Client: The target is the AlpA family phage regulatory protein from Enterobacteriaceae: MTPEFISLDQAAAHFGISRSSIYNARRWHRPLFPRPVSLSIDRKHEYRFAELSEFLQNVAGDLLAKANAKREAAK

The starting nanobody, numbered sequentially, is: EVQLVESGGGLVQPGGSLRLSCTTSTSISSLSGVGWYRQAPGKQRELVASIFRRGYINYADSMKGRFTISRDNARNTVFLEMNNLTTEDTAVYYCNAFSLDEDGDFDSYWGQGTQVTVSS

Consultant: Every structure and effect on binding here comes from computation, with nothing measured experimentally.

Client: The first step pairs R54N in the binder's CDR2 with S108I in CDR3. What happens?

Consultant: The start has no reliable pose, so neither old residue has known contacts. Predicted affinity is lower. The variant's placement is also uncertain, leaving the loss unexplained, and the start remains the baseline.

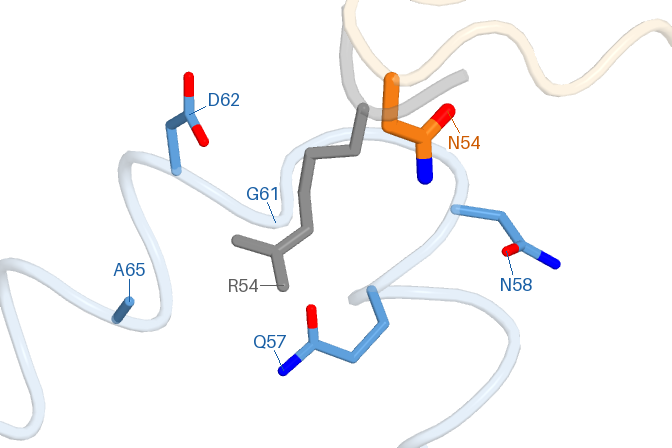
R54N near target N58 and D62, with the old side chain gray, the new one orange and target residues blue. In every panel, a dashed line is a polar contact in that particular model; the discussion ignores those that don't recur across predictions.

Client: What about R53G alone, in CDR2?

Consultant: R53 likewise has no assignable partner. This is a predicted gain and becomes the baseline. A pose emerges with G53 grazing target D62. So faint a contact explains little, but shedding a bulky side chain may let the loop settle.

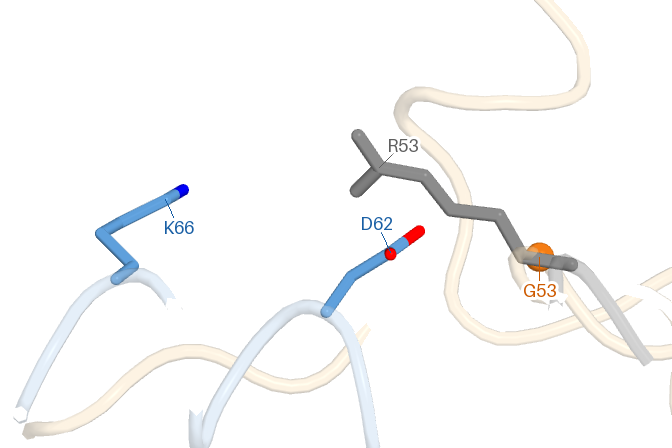
R53G with target D62 and K66.

Client: Next come S29K in CDR1 and L100I in CDR3.

Consultant: Binder S29 brushes target D62, while L100 rests against target S21, A25 and L63. The predicted effect is negative, with no dependable pose. Isoleucine branches closer to the backbone and may fit poorly, though the lysine could equally be responsible.

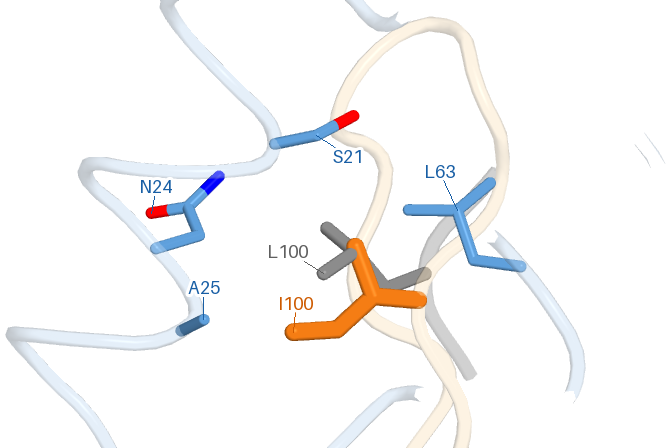
L100I with target S21, A25 and L63.

Client: And L100N with G104A?

Consultant: L100 has those same partners, and G104's backbone hydrogen bonds to target S18, S21 and N24. Predicted affinity falls, and the placement becomes uncertain. Asparagine gives up a hydrophobic surface, while alanine may restrict a turn that needs glycine. Either could matter.

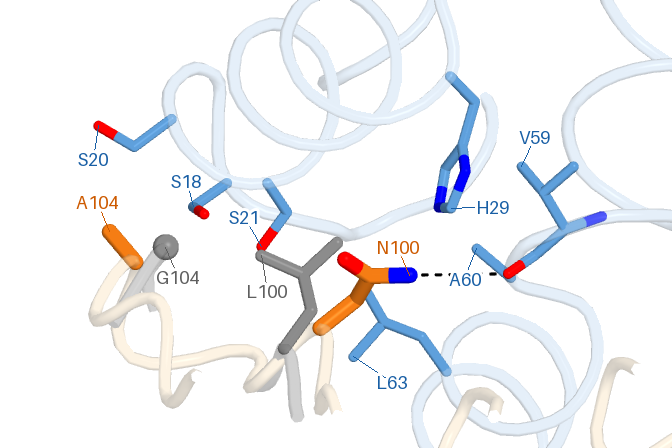
L100N and G104A with target S18, S21 and L63.

Client: How does Y56N fare?

Consultant: Y56, in CDR2, lies against target N58. The result is a large predicted loss, and no trustworthy pose remains. In this baseline, the ring's broad surface may be needed to steady CDR2.

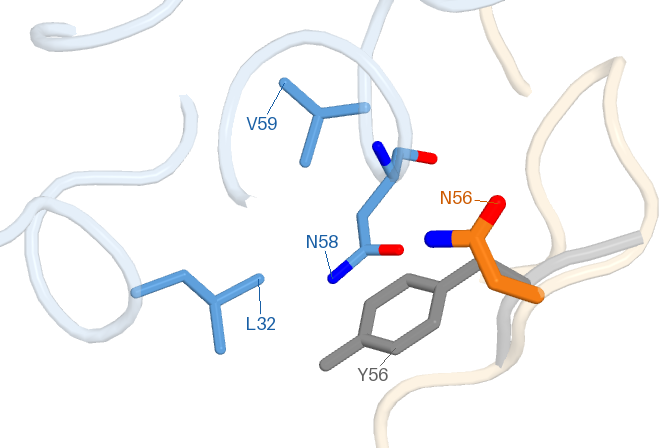
Y56N, laid onto the earlier design's pose, with target L32, N58 and V59.

Client: Suppose we combine R54E and F98L.

Consultant: R54 touches target G61 and forms a salt bridge with target D62. F98, in CDR3, leans on target H29. Predicted affinity is much lower, without a credible pose. Glutamate would put like charges together and leucine removes an aromatic face, but their effects cannot be separated.

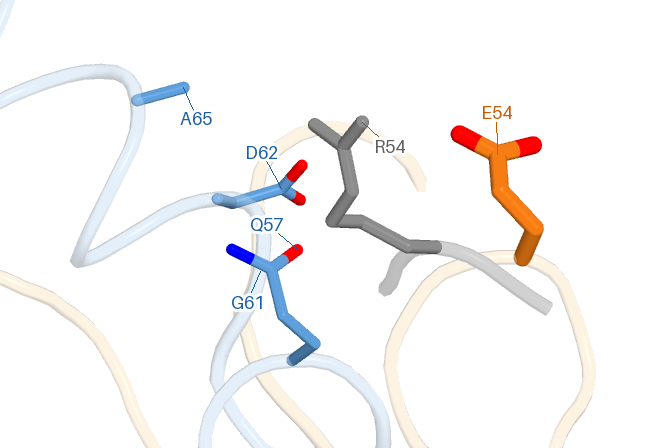
R54E with target G61 and D62.

Client: What if F98L comes with L100I instead?

Consultant: F98 starts against target H29, and L100 against target S21, A25 and L63. This gives a predicted loss and an unresolved pose. Both replacements stay hydrophobic, which suggests that shape matters at one or both positions.

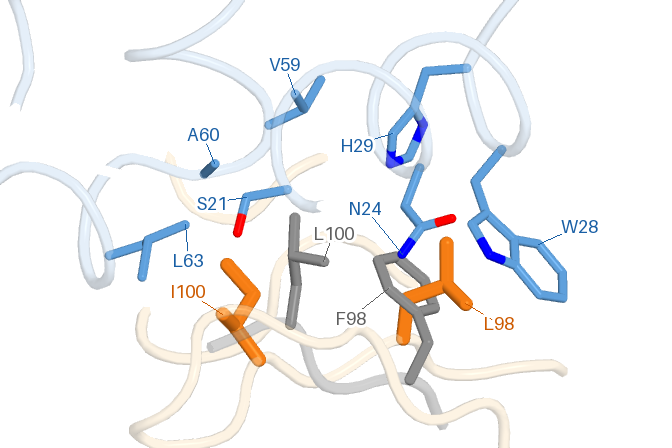
L100I and F98L with target S21, H29 and L63.

Client: Now F106A and S108I, both in CDR3?

Consultant: F106 contacts target N24 and W28, and S108 also meets W28. The predicted effect is positive, so both carry forward. A106 keeps only N24, while I108 sits against W28. Isoleucine may cover the tryptophan better once the neighbouring ring is gone, though neither mutation is isolated.

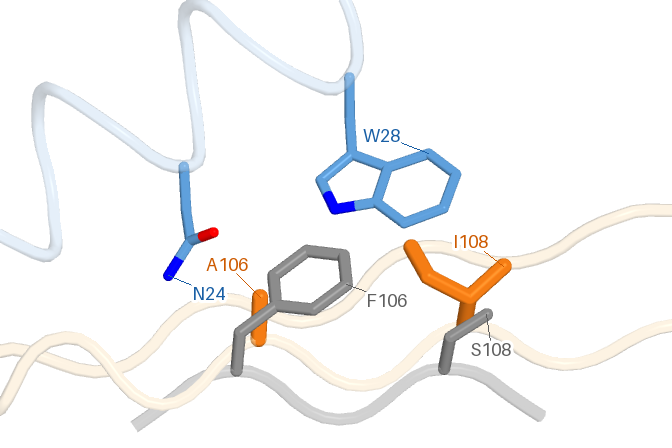
F106A and S108I with target N24 and W28.

Client: What do L31F, S32N and N58G do together?

Consultant: In CDR1, L31 has no lasting contact and S32 skims target V59. Binder N58, in CDR2, rests on target L32. Predicted affinity rises, making this the baseline. F31 still lacks a steady partner, N32 lightly touches target V59 and A60, and G58 only brushes L32.

The framework also engages: binder Y37 hydrogen bonds to the backbone of target W28, and binder L47 meets target P31 and L32. Meanwhile, binder D101 and E102 lose backbone hydrogen bonds to target S21 and S18, respectively. A shift toward the framework may explain the gain.

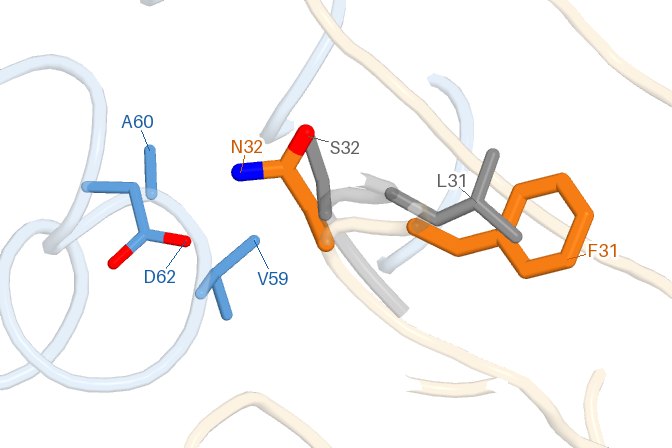
S32N and L31F with target V59, A60 and D62.

Client: How about Y56I with F98M?

Consultant: Y56 lies on target N58, and F98 now spans target W28 and H29. Predicted affinity drops sharply, and the pose is no longer reliable. Both mutations remove flat rings, and aliphatic side chains may not reproduce that packing.

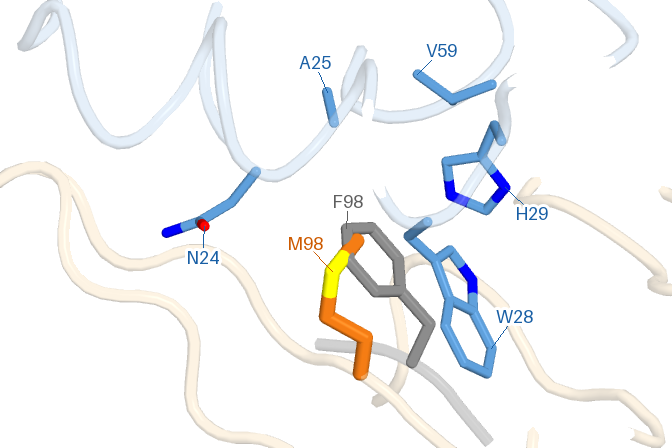
F98M with target W28 and H29.

Client: Take G58M, F98H and D105Y.

Consultant: G58 grazes target L32, F98 contacts target W28 and H29, and D105 just reaches target N24. The predicted loss is large, with no convincing placement. Histidine is smaller and more polar than phenylalanine, and the other mutations add bulk, so several causes are plausible.

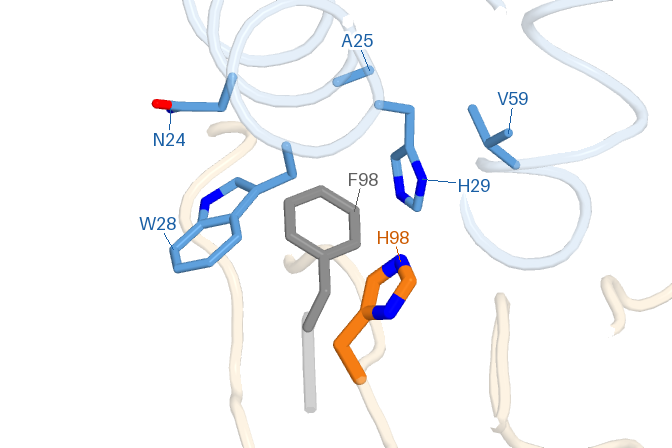
F98H with target W28, H29 and V59.

Client: And Y56V, G104Y and I108M?

Consultant: Y56 touches target N58, G104's backbone hydrogen bonds to target N24, and I108 covers target W28. The predicted effect is strongly negative, and the pose is uncertain. Tyrosine may not fit where the CDR3 backbone approaches so closely, although the other mutations could contribute.

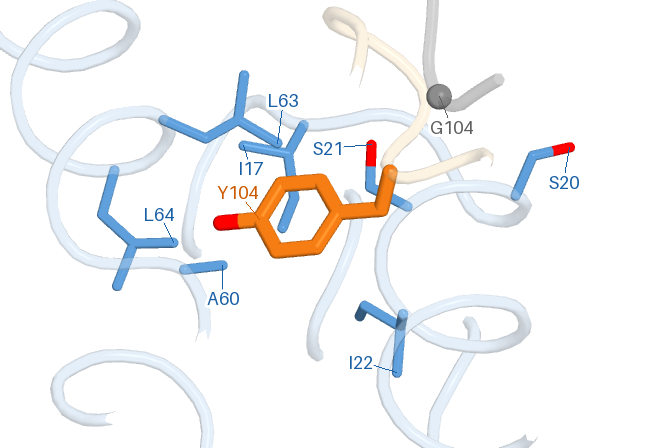
G104Y, laid onto the earlier design's pose, with target S20, S21 and L63.

Client: What follows from F52S and D101W?

Consultant: F52, in CDR2, nestles among target H29, L32 and V59. D101 skims target S21 and L63. Predicted affinity is lower. S52 keeps V59 and hydrogen bonds to the backbone of target N58, while W101's backbone bonds to S21. Binder N32 gains hydrogen bonds too, but Y37 trades its bond for packing, and L47 and L100 lose target L32 and S21, respectively. The new polar contacts apparently cannot repay the lost packing.

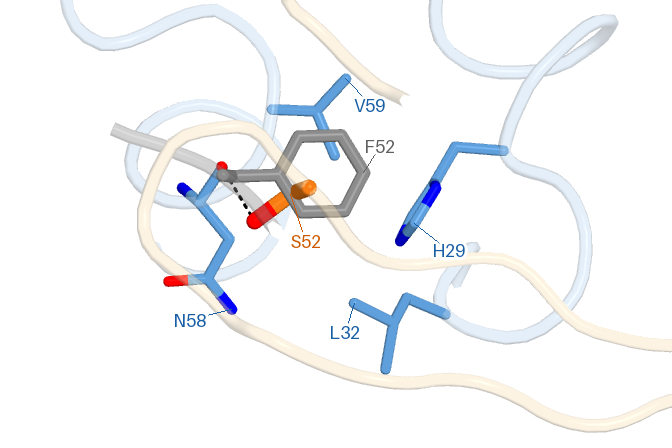
F52S with target H29, L32, N58 and V59.

Client: Then F52Y with F98P?

Consultant: F52 occupies that same patch, with F98 on target W28 and H29. A large predicted loss follows, leaving no dependable pose. The added hydroxyl may crowd the patch, or proline may distort the base of CDR3.

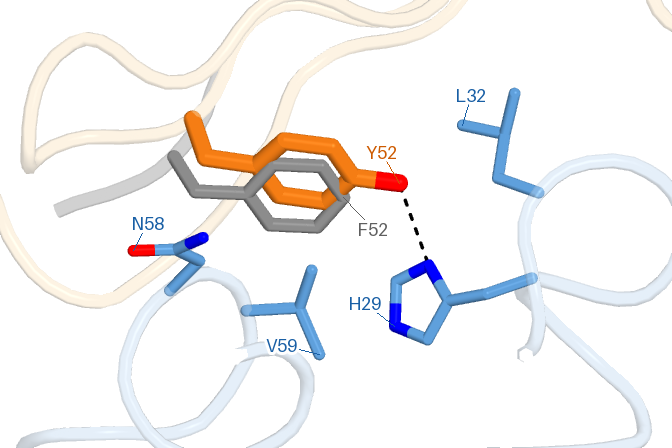
F52Y with target H29, L32 and V59.

Client: What about G33S in CDR1, together with R54N?

Consultant: Neither G33 nor R54 holds a steady contact in this baseline. The pair brings a predicted gain and is kept. S33 touches and hydrogen bonds to target H29, and N54 does the same with target N58. Binder N32 adds bonds to target D62 and the V59 backbone, and L47 reaches H29, though E102 loses a salt bridge to target K70.

Short polar side chains seem to suit these partners. R54N was also part of the first step's predicted loss, so its value may depend on its surroundings.

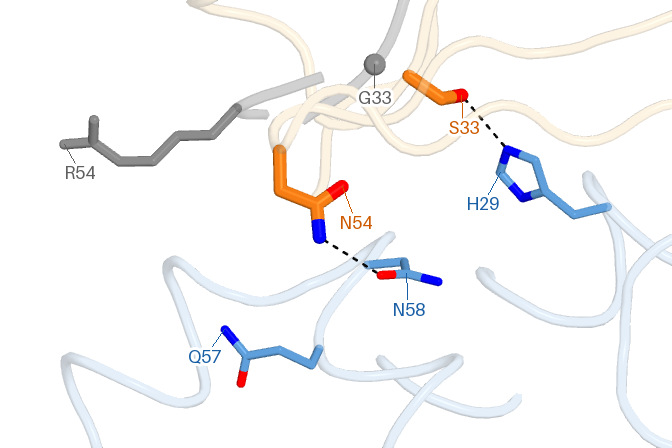
R54N and G33S with target H29 and N58.

Client: What does Y56N do now, paired with S99T?

Consultant: Y56 still lies on target N58, and S99 has no stable partner. Predicted affinity is essentially unchanged, so the baseline stays. N56 touches and hydrogen bonds to N58, while T99 makes no steady contact. E102 regains target K70, but F52 loses target H29 and F55, and N54 stops packing against N58. Unlike earlier, the ring seems dispensable, perhaps because the interface now has more support.

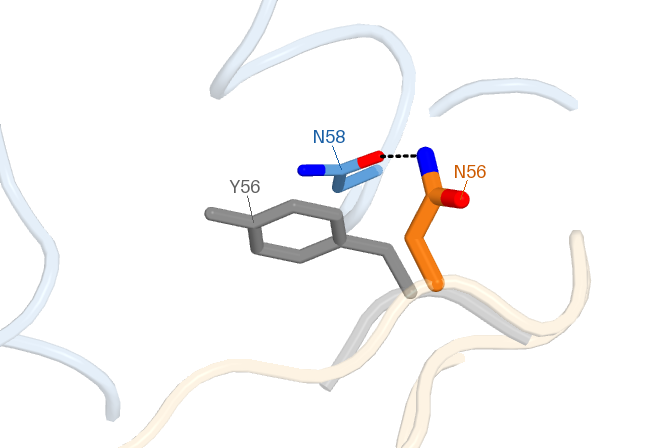
Y56N with target N58.

Client: And I108F alone?

Consultant: I108 sits against target W28. The predicted effect is negative. F108 still meets W28, but binder W110 loses it, and binder D103 loses its backbone hydrogen bond to target S18. The larger ring probably displaces its neighbours.

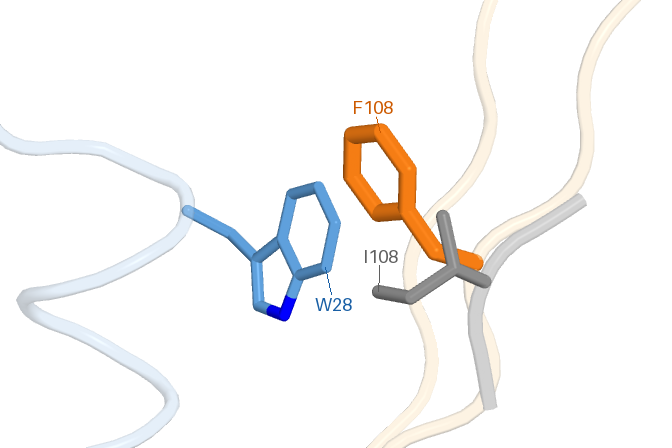
I108F with target W28.

Client: What happens with D105N?

Consultant: D105 only brushes target N24. There is no appreciable predicted change, and the baseline stands. N105 makes the same light contact, suggesting that the charge matters little.

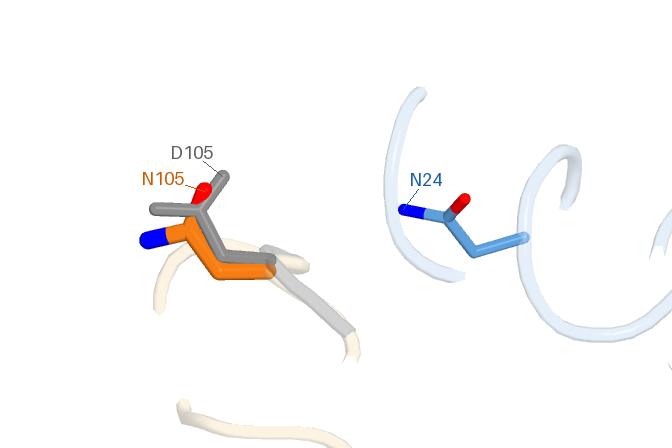
D105N with target N24.

Client: Which design is best overall?

Consultant: The one carrying L31F, S32N, G33S, R53G, R54N, N58G, F106A and S108I: EVQLVESGGGLVQPGGSLRLSCTTSTSISSFNSVGWYRQAPGKQRELVASIFGNGYIGYADSMKGRFTISRDNARNTVFLEMNNLTTEDTAVYYCNAFSLDEDGDADIYWGQGTQVTVSS

Its predicted affinity is far higher than the start's, and its modelled interface is confident.

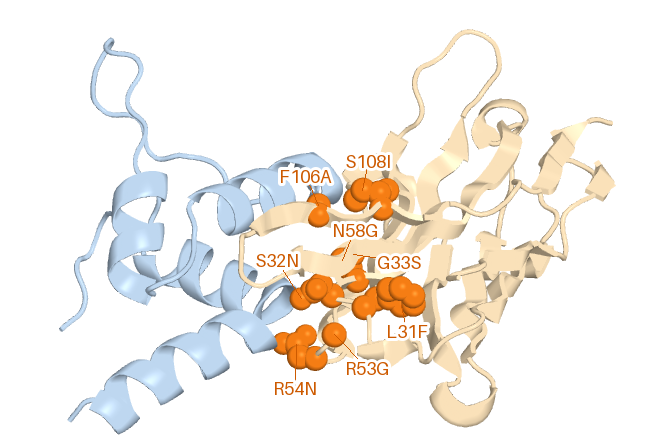
The final complex, with the target pale blue, the binder pale orange and side chains that differ from the start as orange spheres.

Client: What does this target want from a binder?

Consultant: The predictions favor hydrophobic cover over its helices. Binder F52 and framework L47 meet target H29 and L32, with F52 extending to F55 and V59. Binder F98, I108 and W110 gather around target W28, while L100 meets target S21 and L63.

They also favor compact polar partners: binder S33 for target H29, N54 for target N58, and N32 for target D62 and the V59 backbone. Binder Y37 bonds to the W28 backbone, and E102 pairs with target K66. Glycine at 53 and alanine at 106 leave room, while the backbones of D103 and G104 bond to target S18 and N24.

The predictions argue against phenylalanine at 108 and against replacing F52, F98, L100 or G104, although those replacements always come with other mutations. Position 105 accepts aspartate or asparagine, and asparagine at 56 appears tolerable only in the better-supported interface.